Engineer: The target is a DUF7079 domain-containing protein from Pseudomonadaceae: MGGLSTRQDQIRLWAALSDVFVDNAVDYASVARNLKGYERSAIETAFFVAVAPACYSNLQAPVPPIWTAFDSAWLAERIDCIREARRSSSLRRLLDRAFIANLRYRLKPEWQRIEMALDQQK

The starting minibinder is: SPFEDFLGYSDAELLQIVRDMFIKPVEAIPDDEEGRRHKRFLIDDTIEAVEDLYEEHLDEVEEETGGRPTAVDRAILDKLAAIYDYLKAKRAAL

Modelled complex:
Amino acid sequence: MGGLSTRQDQIRLWAALSDVFVDNAVDYASVARNLKGYERSAIETAFFVAVAPACYSNLQAPVPPIWTAFDSAWLAERIDCIREARRSSSLRRLLDRAFIANLRYRLKPEWQRIEMALDQQK
Amino acid sequence: SPFEDFLGYSDAELLQIVRDMFIKPVEAIPDDEEGRRHKRFLIDDTIEAVEDLYEEHLDEVEEETGGRPTAVDRAILDKLAAIYDYLKAKRAAL
């Protein structure tokens, strides 16, 4: 029962961060408002380890299919699949760690904008 | 065990996967000063990840058999070592 409440909080966190990956201008102040109450380290981990791996391909598509918002149920299912693959395969964990390391460099400007927006809320 | 997934691939297949999914993208990074620093970081971080997996598997062996790897454990450790050696060679070539 406690996991249900935690699950909803997690999905809200993922959904807020996924707005960074839409094919549109990103309102970082709005993203930061939706991140209120989460620990900074939890936000960073969710962004690089879960949301970016699930959503980054949208930015790489010639015609990105997601223009306004990711569907929260789709996003949660996608992240669950990624996490299960990592739990069940040490090879997948290795490959995903390498991919995440690359994403940390490629998405540094986006993360810095999130951090600035979070700082401006206090 | 999540490590048994390595046994589904030959050493050659594993190295091909690492080459295609990691090394080729790293080699595509521009070869200017910033790009070379980025390549070094990525390969070094992935070497660390292989070291961490190797240690994690040794910890499983310690817990299960008191530190005596079975033939299956040795096969997994050997595959991790092959990936490690491959990455070290790529790192040295930068």

Analyst: Every structure and binding outcome discussed here is computed, not measured.

Engineer: The first step is F22P, in the binder's second helix, where F22 rests against target A98. What happens?

Analyst: Computed binding falls sharply, and the variant cannot be placed reliably on the target. Proline removes the aromatic ring and probably disrupts the helix. The starting design remains the reference.

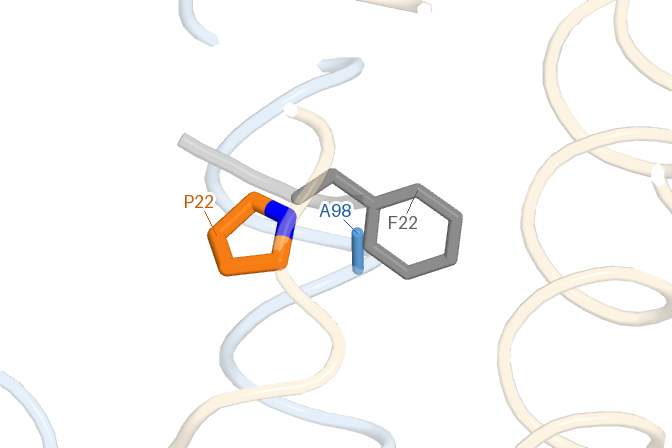
F22P laid onto the earlier pose near target A98, with the old side chain gray, the new one orange and target residues blue. These views use one predicted model apiece and draw its polar contacts as dashes; the text counts only contacts that most of the models share.

Engineer: What about D45N in helix 3? D45 forms a salt bridge with target R97.

Analyst: Predicted affinity increases, making this the reference. N45 lies against target A101 instead. Binder D5 gains hydrogen bonds to the target backbone at S90 and L91, and binder E34's backbone gains one to target Y105. A neutral amide may suit the spot beside alanine better than a charge.

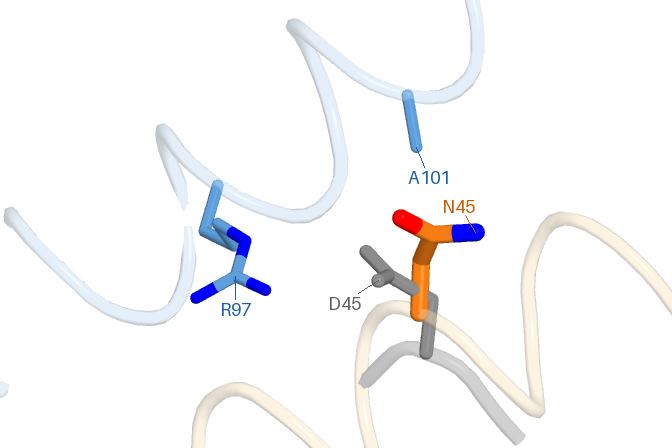
D45N with target R97 and A101.

Engineer: Next is D5N in helix 1. Besides those backbone bonds, D5 touches and hydrogen-bonds to target S89.

Analyst: It scores far below the reference. N5 keeps S89 but loses the backbone bonds, and binder E34 and H38 lose hydrogen bonds to target Y105 and N102. Asparagine may be poorer at accepting bonds from the backbone at the start of the target's helix.

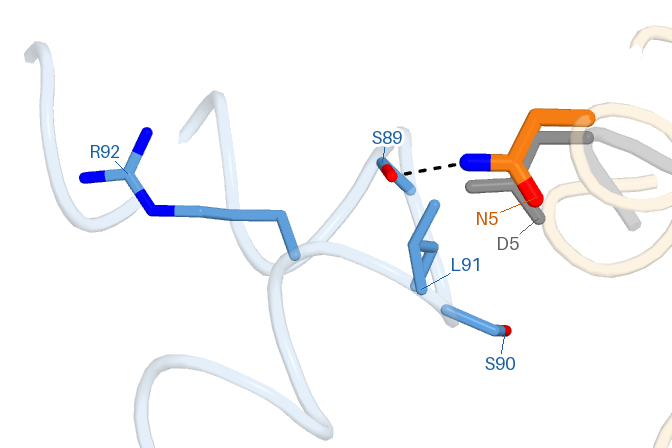
D5N with target S89, S90, L91 and R92.

Engineer: And A49V, where the helix 3 alanine meets target R97?

Analyst: The modelled interaction gets much weaker. V49 contacts target A98 instead, while binder T46 loses A98 and binder D52 loses its salt bridge to R97. The branched side chain probably crowds a close approach between helices.

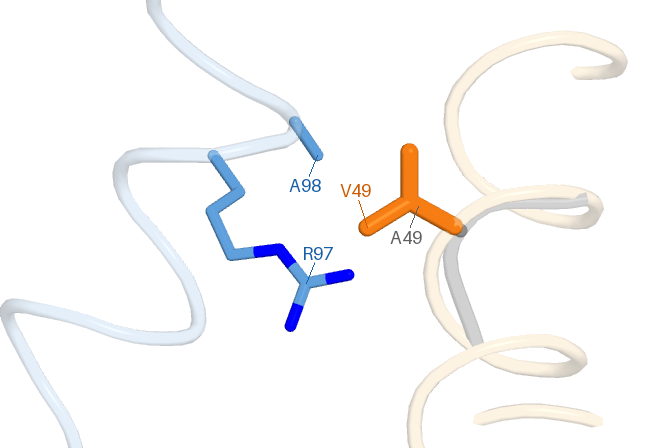
A49V with target R97 and A98, the old binder laid onto the new pose.

Engineer: How does F6Y fare? F6, in helix 1, sits against target S90 and L91.

Analyst: It is predicted to be very harmful. Y6 touches the same residues and binder L53 reaches S90, but binder D5 loses its bonds to the target backbone. The added hydroxyl may disturb the local fit.

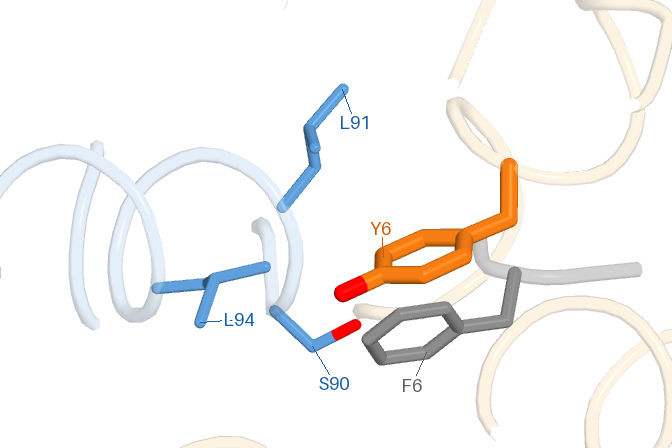
F6Y with target S90, L91 and L94.

Engineer: Back at binder position 45, the asparagine touches target A101. What does N45L do?

Analyst: Computed binding goes down steeply. Leucine still touches A101, but binder D5's bonds to the target backbone disappear. Since asparagine outperforms both aspartate and leucine, the site seems to prefer a neutral, polar group.

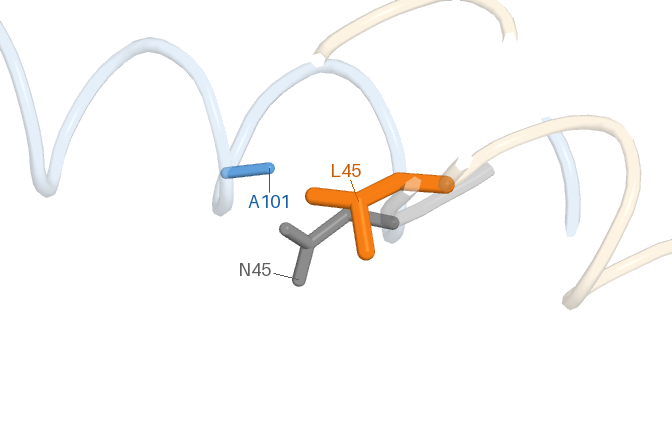
N45L with target A101.

Engineer: Now R37K in helix 3, where the arginine only grazes target Y105.

Analyst: Predicted affinity is about unchanged, so the reference stays. Lysine keeps the charge and is just as peripheral to Y105, which probably explains it.

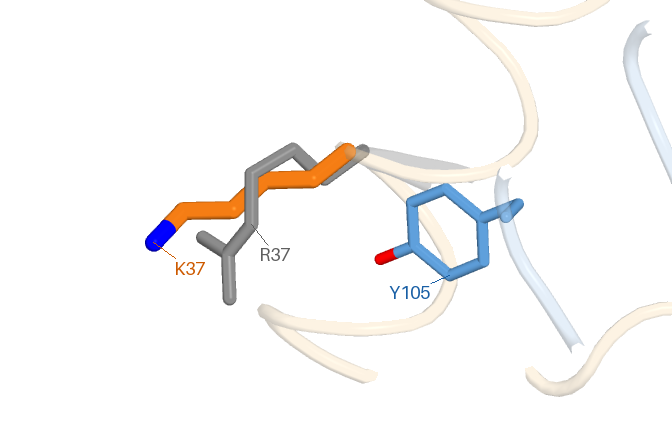
R37K with target Y105.

Engineer: Its neighbor H38 hydrogen-bonds to target N102 and leans on Y105. What about H38W?

Analyst: The modelled interaction gets stronger, and D45N/H38W becomes the reference. W38 gives up the hydrogen bond but lies against target R104 and Y105. Binder I29 reaches Y105, binder E34 trades its bond to Y105 for a salt bridge with target K108, and binder N45 bonds to R97's backbone. The larger ring's coverage plausibly outweighs the losses, which include binder D5's bonds to the target backbone.

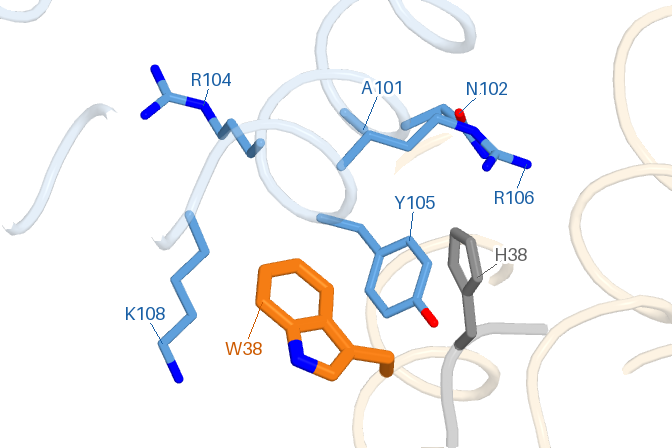
H38W with target A101, N102, R104, Y105, R106 and K108.

Engineer: Then comes P25Y in helix 2. The proline makes only marginal contact with target N102 and R106.

Analyst: It scores above the reference and is carried forward. Y25 settles against target A98, F99 and N102. Binder M21 takes over from F22 at A98, and binder D5 regains its bond to target L91's backbone. The ring likely covers surface that proline cannot reach, and removing proline may also help the helix.

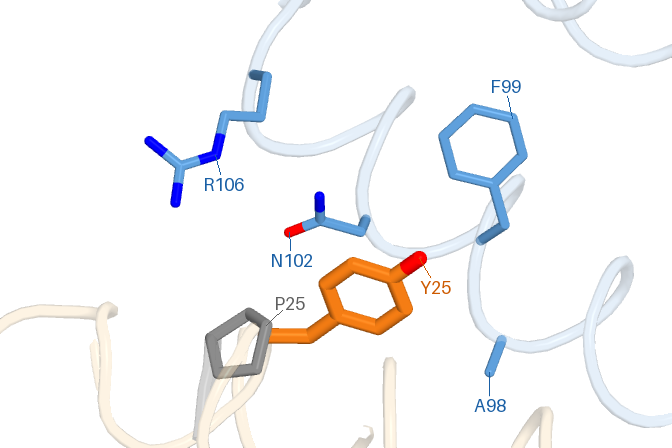
P25Y with target A98, F99, N102 and R106.

Engineer: E48K reverses a charge in helix 3, where E48 forms a salt bridge with target R97. What is the result?

Analyst: It is predicted to be harmless, though no improvement, so E48 stays. K48 hardly contacts R97. The bridge may be dispensable because binder D52 also pairs with that arginine.

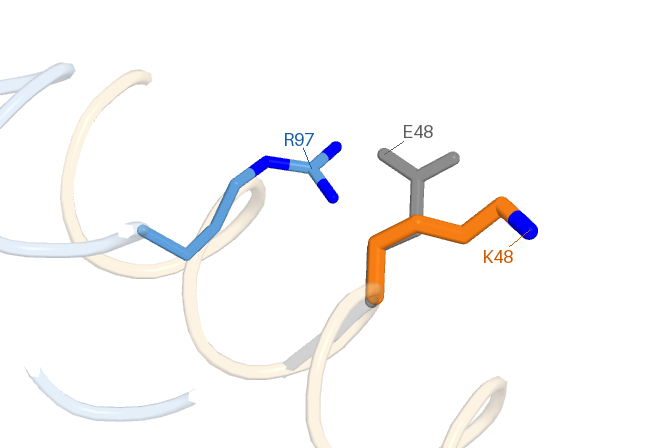
E48K with target R97.

Engineer: What of Y9K? This binder loop residue lies against target L91.

Analyst: Computed binding holds about level, and the reference is kept. K9 still touches L91, although binder D5 loses its bond to that residue's backbone. Lysine's hydrocarbon stem can probably stand in for the ring.

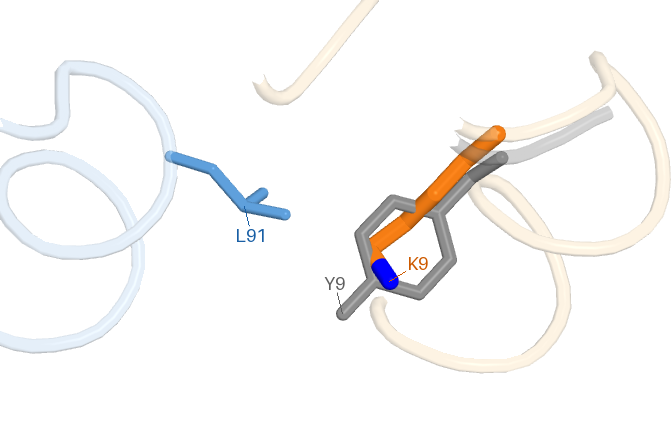
Y9K with target L91.

Engineer: And M21L in helix 2, with the methionine now against target A98?

Analyst: It scores about the same, leaving M21 in place. Leucine contacts target L95 instead, apparently exchanging one hydrophobic contact for a comparable one.

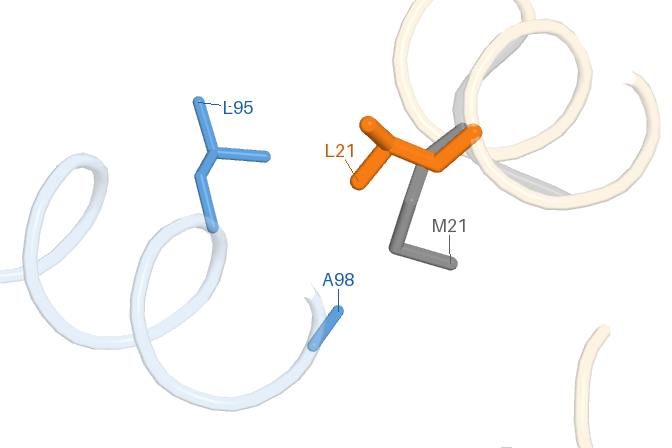
M21L with target L95 and A98.

Engineer: Consider D5T. Here D5 touches target S89 and L91, and hydrogen-bonds to S89 and the backbone of S90 and L91.

Analyst: Predicted affinity barely moves, and D5 is retained. Threonine loses the packing against L91 but preserves those hydrogen bonds, while binder F6 reaches target L94. Taken with D5N, tested on an earlier reference, this suggests that a well-placed oxygen matters more than negative charge.

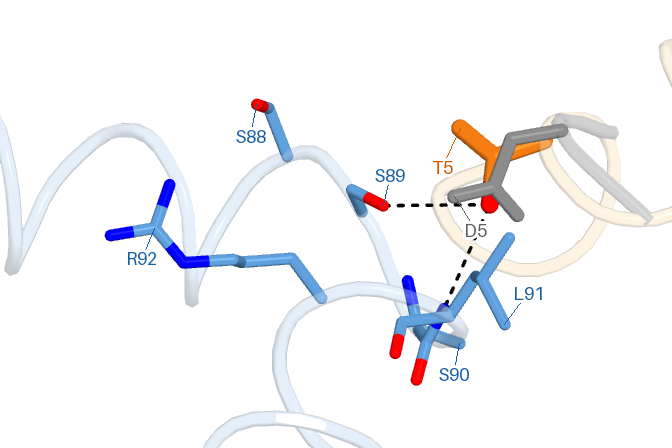
D5T with target S88, S89, S90, L91 and R92.

Engineer: What if binder E48, still paired with target R97, is replaced through E48N?

Analyst: The modelled interaction is essentially unchanged, as is the reference. N48 only brushes R97. With lysine tolerated too, this salt bridge seems to contribute little.

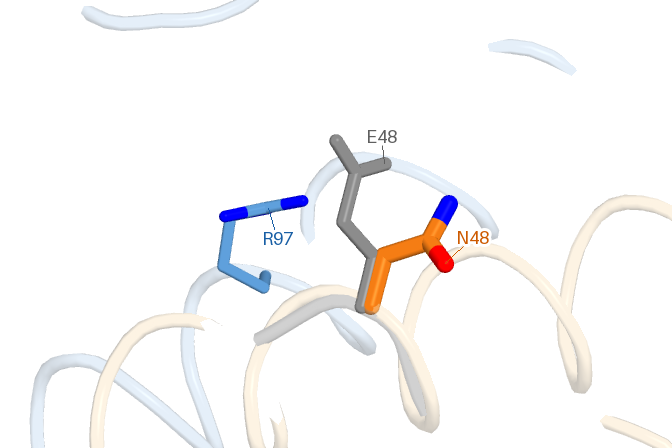
E48N with target R97.

Engineer: How about P2N at the start of helix 1? P2 touches target S88 and S89, and its backbone hydrogen-bonds to S90.

Analyst: It scores level with the reference and is not adopted. N2 keeps S88 and the bonds to S90, adding side-chain bonds to S90 and target R87's backbone. It loses S89, and binder D5 loses its bond to target L91's backbone, so gains and losses may cancel.

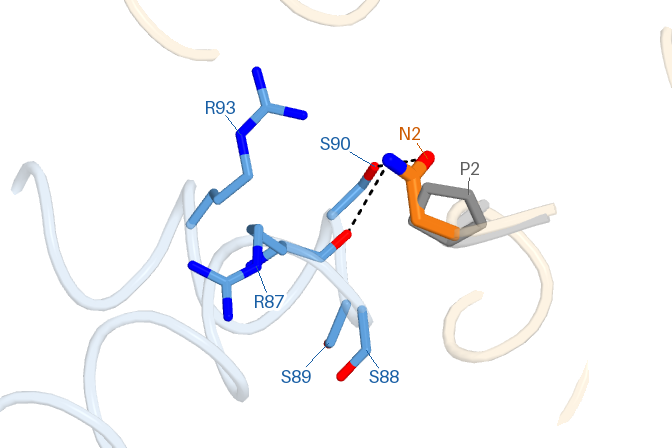
P2N with target R87, S88, S89, S90 and R93.

Engineer: And I83L in helix 4, where the isoleucine touches target L94?

Analyst: Predicted affinity decreases greatly, with no trustworthy bound arrangement, so the replacement is dropped. The contacts cannot explain this, though isoleucine's shape may matter to the binder's own core.

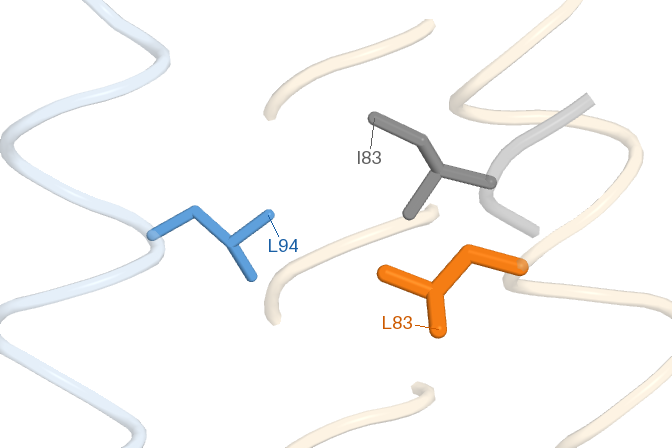
I83L with target L94.

Engineer: Which design is best overall?

Analyst: P25Y/H38W/D45N, which has a confidently modelled interface and predicted binding far above the start. Its sequence is: SPFEDFLGYSDAELLQIVRDMFIKYVEAIPDDEEGRRWKRFLIDNTIEAVEDLYEEHLDEVEEETGGRPTAVDRAILDKLAAIYDYLKAKRAAL

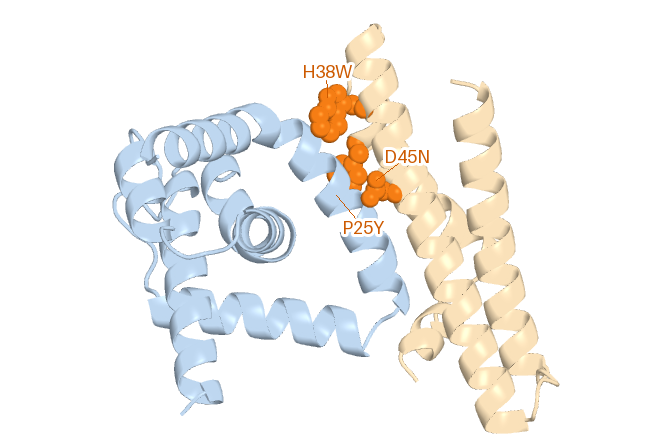
The final complex, with the target pale blue, the binder pale orange and side chains that differ from the start as orange spheres.

Engineer: What does this target want from a binder?

Analyst: The predictions favor close coverage of its helical surface from about S89 to K108. That means large aromatics at binder positions 25 and 38, against target A98, F99, R104 and Y105, a neutral amide at 45 beside target A101, and a small residue at 49. Around target S89 to L91, they favor aspartate or threonine at binder position 5 and phenylalanine at 6. Binder L14, I17, V50, L53 and I83 supply hydrophobic contacts to target L91, L94 and L95, although only I83 is tested.

Binder positions 2, 9, 21, 37 and 48 tolerate the replacements tried, and a salt bridge to target R97 is not automatically useful. The predictions argue against proline at 22, asparagine at 5, tyrosine at 6, valine at 49 and leucine at 45 or 83.